# Side-chain swaps in a nanobody against an Agathobaculum desolmans SH3 domain-containing protein

## The starting design

The starting design is a 114-residue nanobody (VHH) that sits across loops and strands of an SH3 domain-containing protein from Agathobaculum desolmans. All structures and binding effects described here are predicted by computation, and none has been measured in a laboratory.

Target sequence, which may be one domain of the protein: MIQHYYPPAPPLTATVDTDGGAVPLRRTPDISAPVTAHAADGEALTVLNRSAGWLHVCSCGRDGYIPTDFIVLNY

Starting nanobody: QVQLVESGGGLVQAEGSLRLSCLVSGDIFSIARMGWYRQAPGKQREFVARIDSFGSTYYADSVRGRFTISKDNSKKTLYLQMGSLQPEDTAVYYCRLVYGRRYWGQGTQVTVSS

This is the structural model for those sequences.
């Protein structure tokens, strides 16, 4: 299979969906990983990459992993 | 394609109980965050309860202690056990699922008479 070469796509964005609470961002994609930051309900995030059931995201100079079930992707 | 179908609504007297069910088609049931919302006539849809993919549950203050959310992964079914029902609980109840997208059911009517 041959893919067209494409320039890097613009980063995907996502919206945090927590029904009003904050959700921790974690250092690695694991529920027991250290918390590095928090994201607020409705916060816009840039998606850096995906890892089975988690997204690596950033906002306002913070980054970490957040479970996909707290995320709505903005296509 | 993910579809959510609610059932178990109906007419019940105050102080009564009902159990709502939400059958989910698709393979994301066990990894999604799921919940129940309700909308009374002329009001905005409001949060009732949720259960995340790690099993943690959260309830709106108005239902805490009276309602219990649970799920059965083998049946791909989300439940809301509603106890000590009051007329103020009268609403259309919606099942909701989040995993990268939001999915909603069509709703089931719950009517609590005094």
């Amino acid at each position: 299979m041959i893919q067209h070469y494409y320039p890097p796509a613009p980063p995907l964005t996502a919206t945090v969906d927590t029904d009003g609470g904050a959700v921790p961002l974690r250092r690695t994609p694991d529920i027991s990983a250290p918390v590095t930051a928090h994201a607020a309900d409705g916060e816009a995030l840039t998606v850096l990459n995906r890892s089975a059931g988690w997204l690596h995201v950033c906002s306002c100079g913070r980054d970490g992993y957040i479970p996909t079930d707290f995320i709505v992707l903005n296509y | 394609q993910v579809q959510l179908v609610e059932s178990g609504g109906g007419l019940v007297q105050a102080e009564g109980s009902l159990r709502l069910s939400c059958l989910v088609s698709g393979d994301i049931f066990s990894i999604a965050r799921m919940g129940w919302y309700r909308q009374a006539p002329g009001k905005q849809r409001e949060f009732v309860a949720r259960i995340d993919s790690f099993g943690s549950t959260y309830y709106a203050d108005s239902v805490r202690g009276r309602f219990t959310i649970s799920k059965d992964n083998s049946k791909k079914t989300l439940y809301l056990q509603m106890g000590s029902l009051q007329p103020e609980d009268t609403a259309v109840y919606y099942c909701r699922l989040v995993y990268g997208r939001r999915y909603w059911g069509q709703g089931t009517q719950v009517t609590v008479s005094s």

Numbering runs sequentially along each chain, not by an antibody scheme. Binder arginines gather around an acidic target loop: R33 in CDR1 and R96 in CDR3 form salt bridges with target D17 and D19, R50 in CDR2 pairs with D19, and R102 in CDR3 pairs with D17. The binder's framework residues Y37 and F47 also meet target D19.

In CDR2, S53 hydrogen-bonds to target D69, D52 lies against target F70, and F54 rests on target I31, W54 and P67. In CDR3, Y99 covers target T68 and D69, while G100 makes backbone-to-backbone hydrogen bonds with target T68, I71 and L73.

Each round is compared with the baseline, the best design up to that point. Swaps are carried forward only when predicted affinity rises.

## CDR1 and CDR3 around target T68 and D69

Round 1 makes the CDR1 swap A32L, and predicted affinity falls sharply. The alanine only grazes target D69, and the leucine variant has no reliable modelled placement. There may be too little room for a larger side chain.

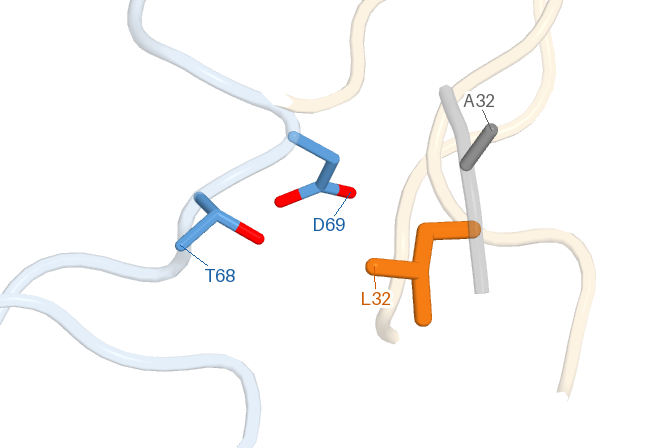
Binder swap A32L beside target T68 and D69, with the old side chain in gray, the new one in orange and target residues in blue. In every panel, a dashed line is a polar contact in that particular model; some don't hold up in repeat predictions, and the text doesn't count them.

Round 2 combines R96G and G100D in CDR3, with a large fall in predicted affinity. No dependable complex emerges. The pair removes the arginine that pairs with target D17 and D19 and puts an acid where the binder's backbone meets the target's strand. Either change could be responsible.

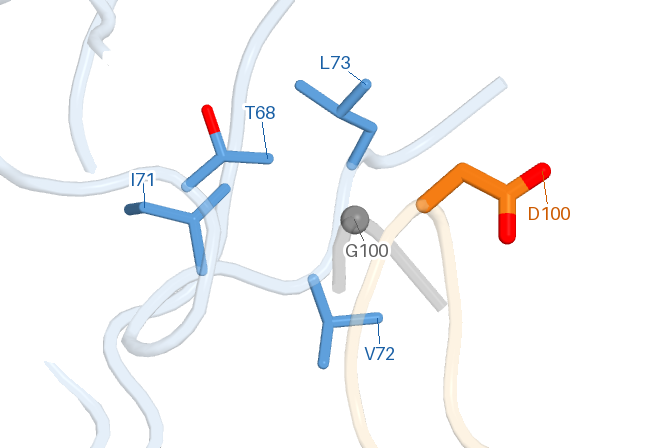
G100D near target T68, I71, V72 and L73, with the variant overlaid on the earlier design's pose.

In round 3, V98L and Y99V send predicted affinity steeply down. Binder V98 lightly brushes target D17, D69, I71 and V72, so leucine may crowd that spot, while valine at 99 probably covers less of target T68 and D69 than the ring does. The variant's pose is uncertain, and the effects cannot be separated.

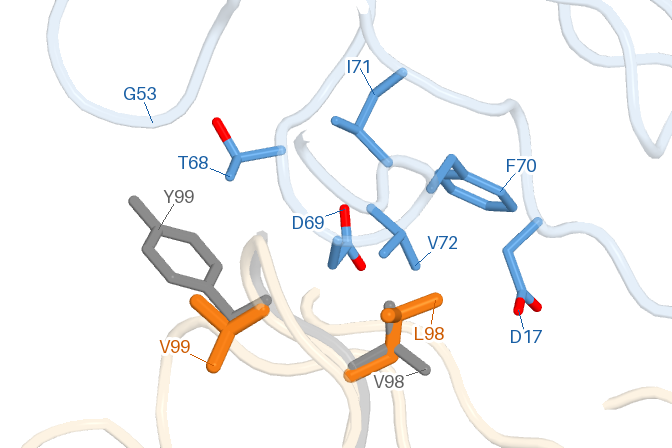
V98L and Y99V overlaid on the earlier pose, among target residues including D17, T68, D69 and V72.

Round 4 pairs Y99N with R102A, and predicted affinity falls. Asparagine stays against target T68 and hydrogen-bonds to it, but gives up the tyrosine's contact with D69. Alanine loses the salt bridge to target D17 and hardly reaches V72, where the arginine rested. This round alone cannot say which loss matters.

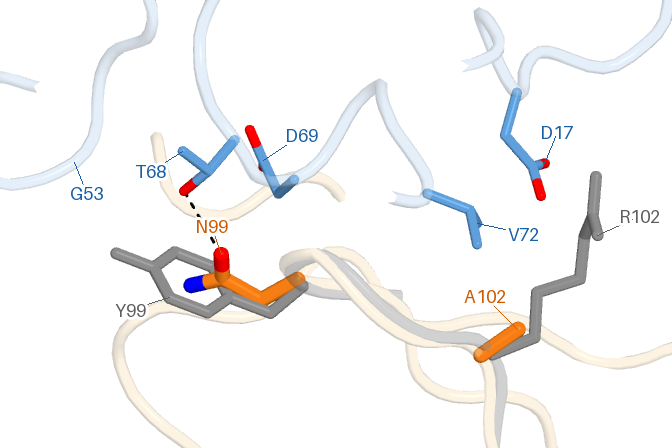
Y99N and R102A with target D17, G53, T68, D69 and V72.

With Y99D alone in round 5, predicted affinity falls a long way. The variant cannot be placed with confidence. A short carboxylate replaces the ring lying on target T68 and D69, plausibly both shrinking the contact and repelling D69.

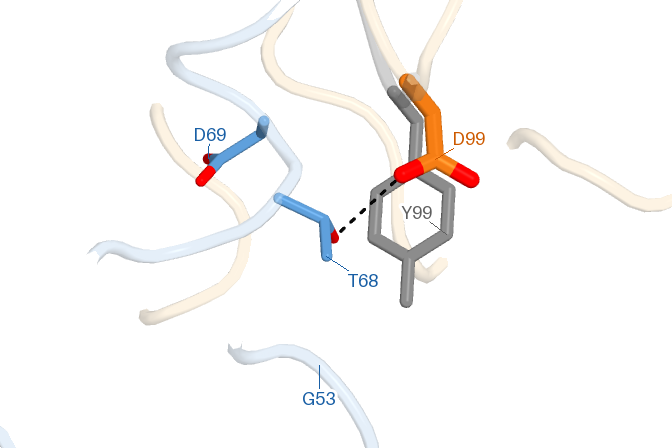
Y99D with target G53, T68 and D69.

## The periphery and the CDR3 arginines

Round 6 makes the CDR1 swap I28L, and predicted affinity rises. Neither side chain keeps contact with the target, so the contacts do not explain the gain, although a differently branched residue might settle the loop better. I28L enters the baseline.

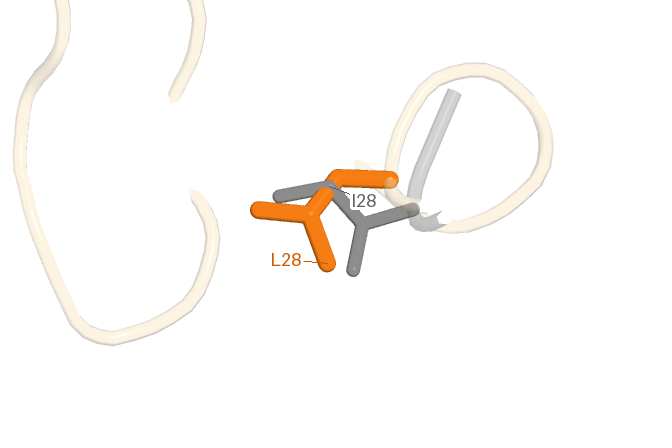
I28L, with no target residue near enough to be drawn.

Round 7 combines T57I in CDR2 with R102A in CDR3, and predicted affinity rises. Both swaps are carried forward. Position 57 has no lasting target contact before or after, and A102 again gives up the salt bridge to target D17 and most of the contact with V72. Elsewhere, binder Y99 reaches target G53 and hydrogen-bonds to its backbone, Y37 settles against target D19, and R96 loses its salt bridge to D19.

Neither swap can be credited alone. However, R102 is evidently dispensable in this setting, which suggests that Y99N is the costlier part of round 4.

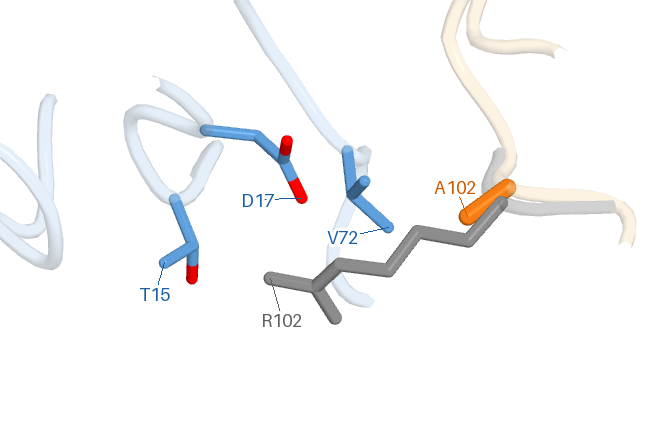
R102A with target T15, D17 and V72.

R96S in round 8 brings a steep fall in predicted affinity. Serine cannot replace the arginine's salt bridge to target D17, and no reliable pose is found. Unlike R102, this arginine appears necessary for meeting the acidic loop, at least once R102 is gone.

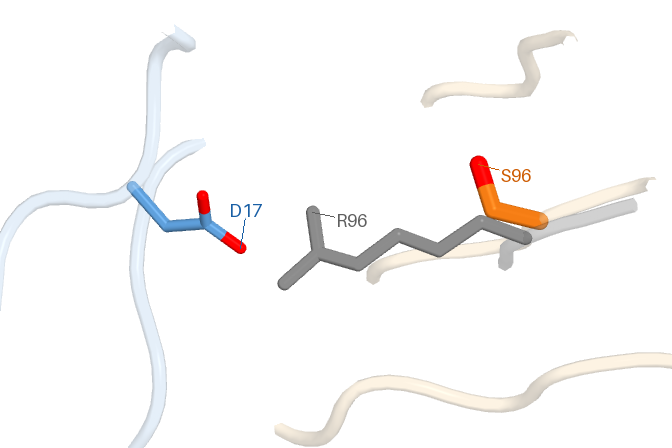
R96S beside target D17.

## CDR1 and the CDR3 edge along the target strand

Round 9 introduces R33Y and G100W, and predicted affinity falls sharply. Binder R33 pairs with target D17 and D19, hydrogen-bonds to the backbones of D17 and D69, and leans on F70. Tyrosine lacks its charge, while tryptophan at 100 may obstruct the close approach of the backbones. With no trustworthy pose, both explanations remain inferences.

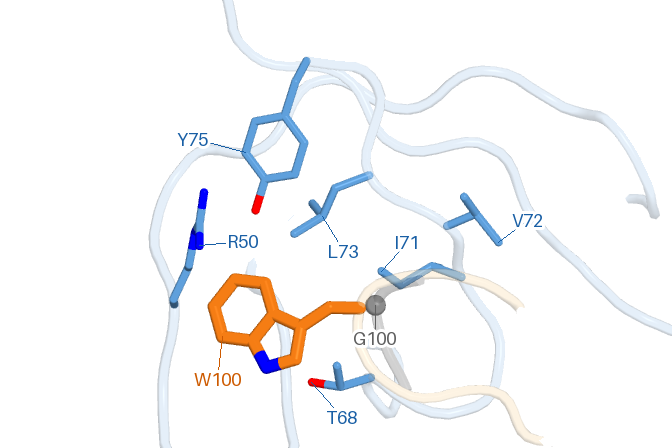
G100W overlaid on the earlier pose, near target R50, T68, I71, V72, L73 and Y75.

Round 10 tests Y99E, and predicted affinity falls heavily. The baseline tyrosine lies over target G53, T68 and D69, whereas the glutamate variant finds no convincing placement. An acid longer than aspartate therefore also fares poorly, consistent with lost ring contact, repulsion from target D69, or both.

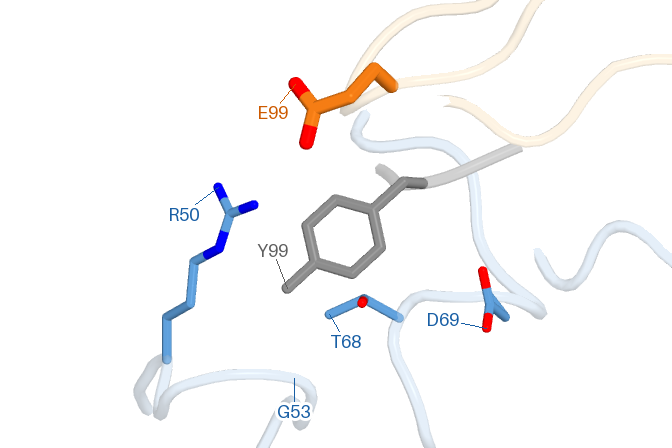
Y99E with target R50, G53, T68 and D69.

In round 11, Y99W and G100E together produce a large fall in predicted affinity. Tryptophan still covers target G53, T68 and D69, but lacks the hydrogen bond to G53. E100 presses against target T68 and L73 and keeps the backbone bond to L73, losing those to T68 and I71. Weakened backbone pairing is a plausible cause, though tryptophan may contribute.

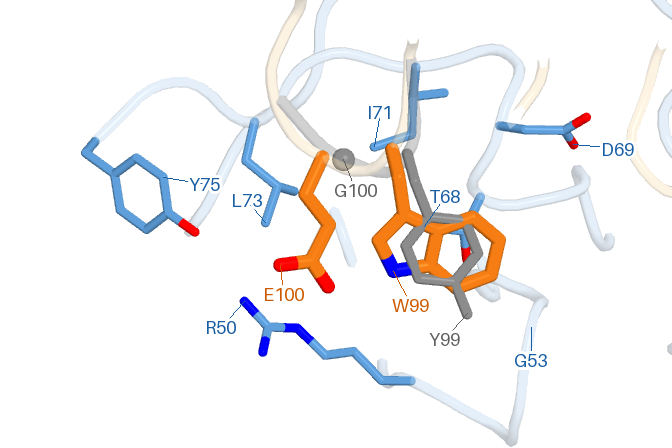
G100E and Y99W among target residues including G53, T68, D69, I71 and L73.

Round 12 pairs R33H with G100F, and predicted affinity falls far below the baseline. The complex is not confidently modelled. Histidine is shorter than arginine and mostly neutral, making it an unlikely substitute at target D17 and D19, while phenylalanine adds bulk beside the target strand.

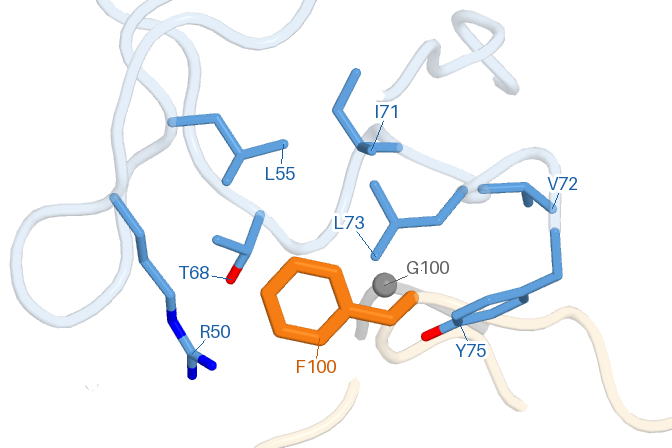
G100F among target residues including L55, T68, I71, V72 and L73.

With M34V in round 13, predicted affinity rises, and the swap joins the baseline. This CDR1 position has no steady target contact with either side chain, although binder S53 now fits against target D69 as well as hydrogen-bonding to it. Residue 34 usually points into a nanobody's core, so valine may act indirectly by adjusting the support for R33 and nearby loops.

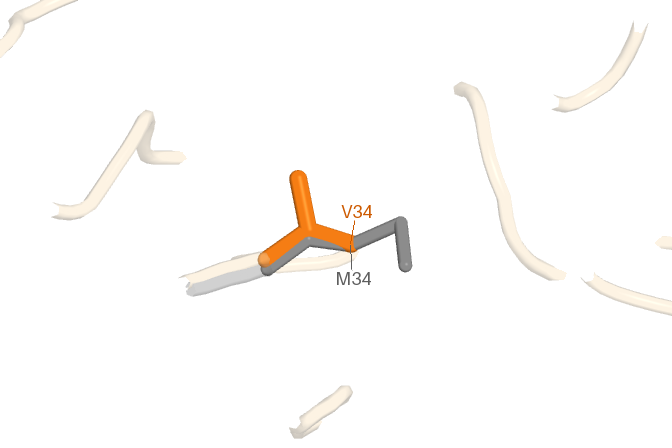
M34V, with no target residue close enough to show.

Round 14 makes the single swap G100K, and predicted affinity falls steeply. The lysine variant has no dependable pose. Because this swap stands alone, it points directly to position 100: glycine's small size and backbone freedom probably allow the close pairing with target T68, I71 and L73.

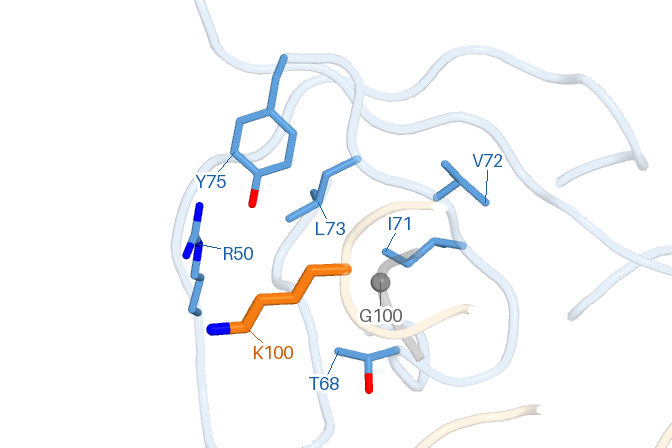
G100K with target R50, T68, I71, V72, L73 and Y75.

## Contacts across the three CDRs

Round 15 combines F54I and G100L, with a large fall in predicted affinity. Isoleucine loses the phenylalanine's hold on target I31, W54 and P67, a hydrophobic patch that seems to suit a broad ring. L100 lies against target T68 and L73 but retains backbone bonding only with L73. The disturbance spreads, as binder R33 loses its salt bridge to target D19 and binder D52 approaches the like-charged target D69.

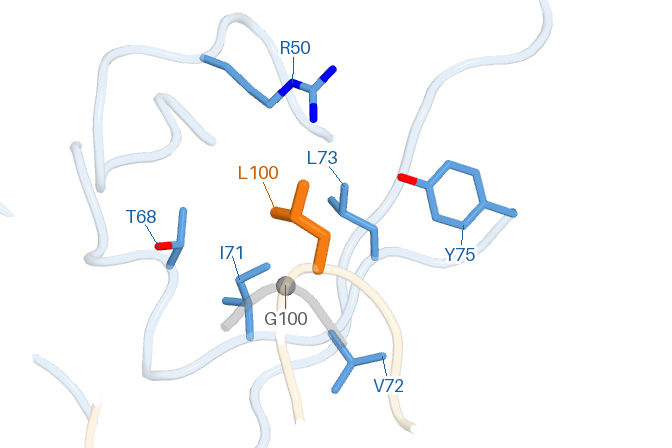
G100L with target R50, T68, I71, V72, L73 and Y75.

In round 16, A32S and G100L make predicted affinity fall sharply. Serine, like alanine, only skims target D69, while L100 again loses the backbone bonds to target T68 and I71. Binder R33 parts from target D19, D52 from target F70, and F54 from target W54. The resemblance to round 15 suggests that leucine shifts the binder, though neither round isolates it.

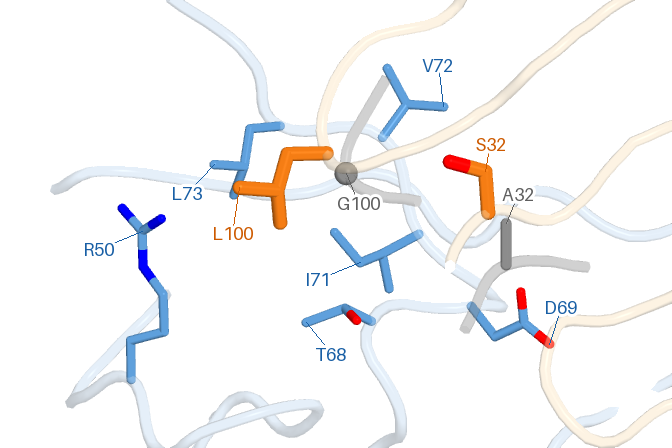
G100L and A32S with target R50, T68, D69, I71, V72 and L73.

Round 17 tests A32H, and predicted affinity falls heavily. An imidazole ring replaces the methyl group at the edge of target D69, and no reliable placement results. As with leucine in round 1, crowding is the likely reason.

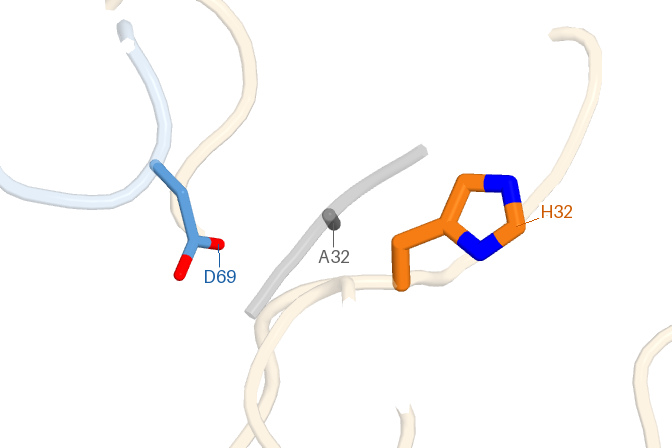
A32H beside target D69.

Round 18 joins Y99D to G100L, and the fall in predicted affinity is large. D99 touches and hydrogen-bonds to target T68 but no longer covers D69, which binder V98 also leaves. Here L100 keeps the backbone bonds to target T68, I71 and L73 and also reaches L55. Leucine thus need not break the pairing, and preserving it is not sufficient. The aspartate, already costly alone, could account for the result.

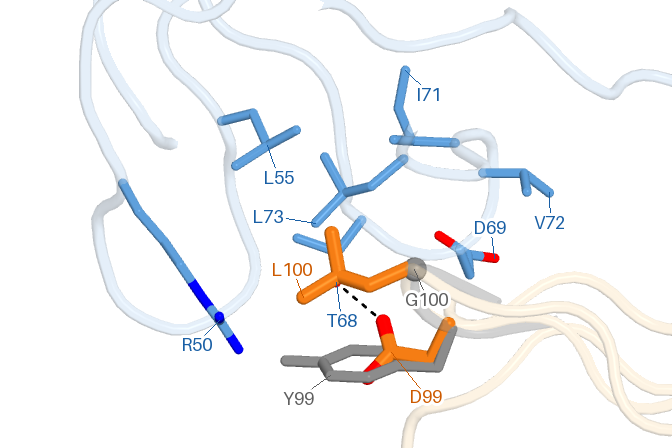
G100L and Y99D among target residues including L55, T68, D69, I71 and L73.

Round 19 makes the swaps R33K and F54L, and predicted affinity falls steeply. Lysine preserves the salt bridge to target D17 and the hydrogen bonds to the D17 and D69 backbones, but loses D19 and F70. Leucine leaves the hydrophobic patch and just brushes target D69. Binder Y37 also lets go of target D19, and binder D52 nears the negative charge of target D69. Conserving charge and hydrophobicity is apparently not enough at one or both positions.

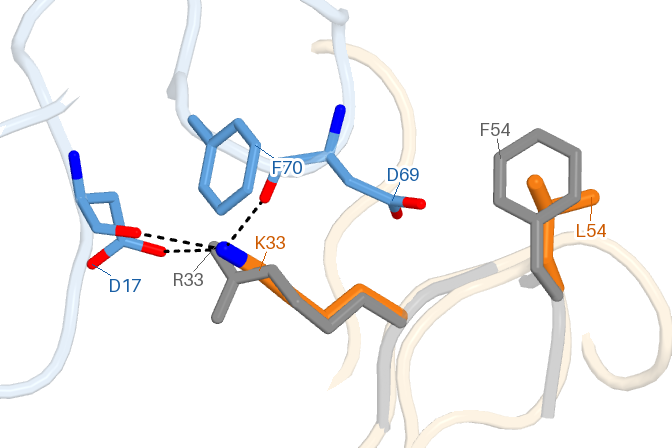
R33K and F54L with target D17, D69 and F70, the old binder overlaid on the new pose.

## The resulting design and what the target wants

The best design overall is the baseline set in round 13, carrying I28L, M34V, T57I and R102A. Its predicted affinity is far above that of the start, and its interface is modelled with confidence.

Final nanobody: QVQLVESGGGLVQAEGSLRLSCLVSGDLFSIARVGWYRQAPGKQREFVARIDSFGSIYYADSVRGRFTISKDNSKKTLYLQMGSLQPEDTAVYYCRLVYGRAYWGQGTQVTVSS

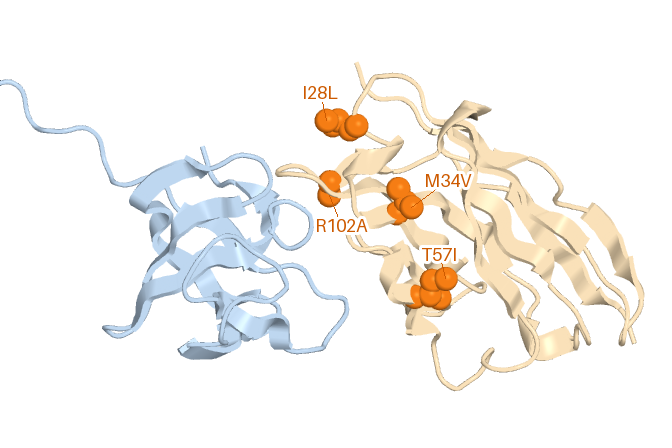
The whole final complex, with the target in pale blue, the binder in pale orange and side chains that differ from the start as orange spheres.

The predictions favor a binder that meets target D17 and D19 with arginines at 33, 50 and 96, supported by Y37 and F47. Of these, only R96 is tested alone. They also favor keeping F54 on the target's hydrophobic patch, though that evidence comes from paired swaps, and the modelled interface retains S53 as a hydrogen-bond partner for target D69. In CDR3, the preferred residues are tyrosine at 99, covering target T68 and D69, and glycine at 100, pairing with the target's backbone.

The changes to avoid, on these predictions, are bulk at binder position 32, acids at 99, side chains at 100 and loss of the central arginines. The computed gains come from leaving that core intact and changing its surroundings, with aliphatic residues at the noncontacting positions 28, 34 and 57, the last introduced together with alanine at 102.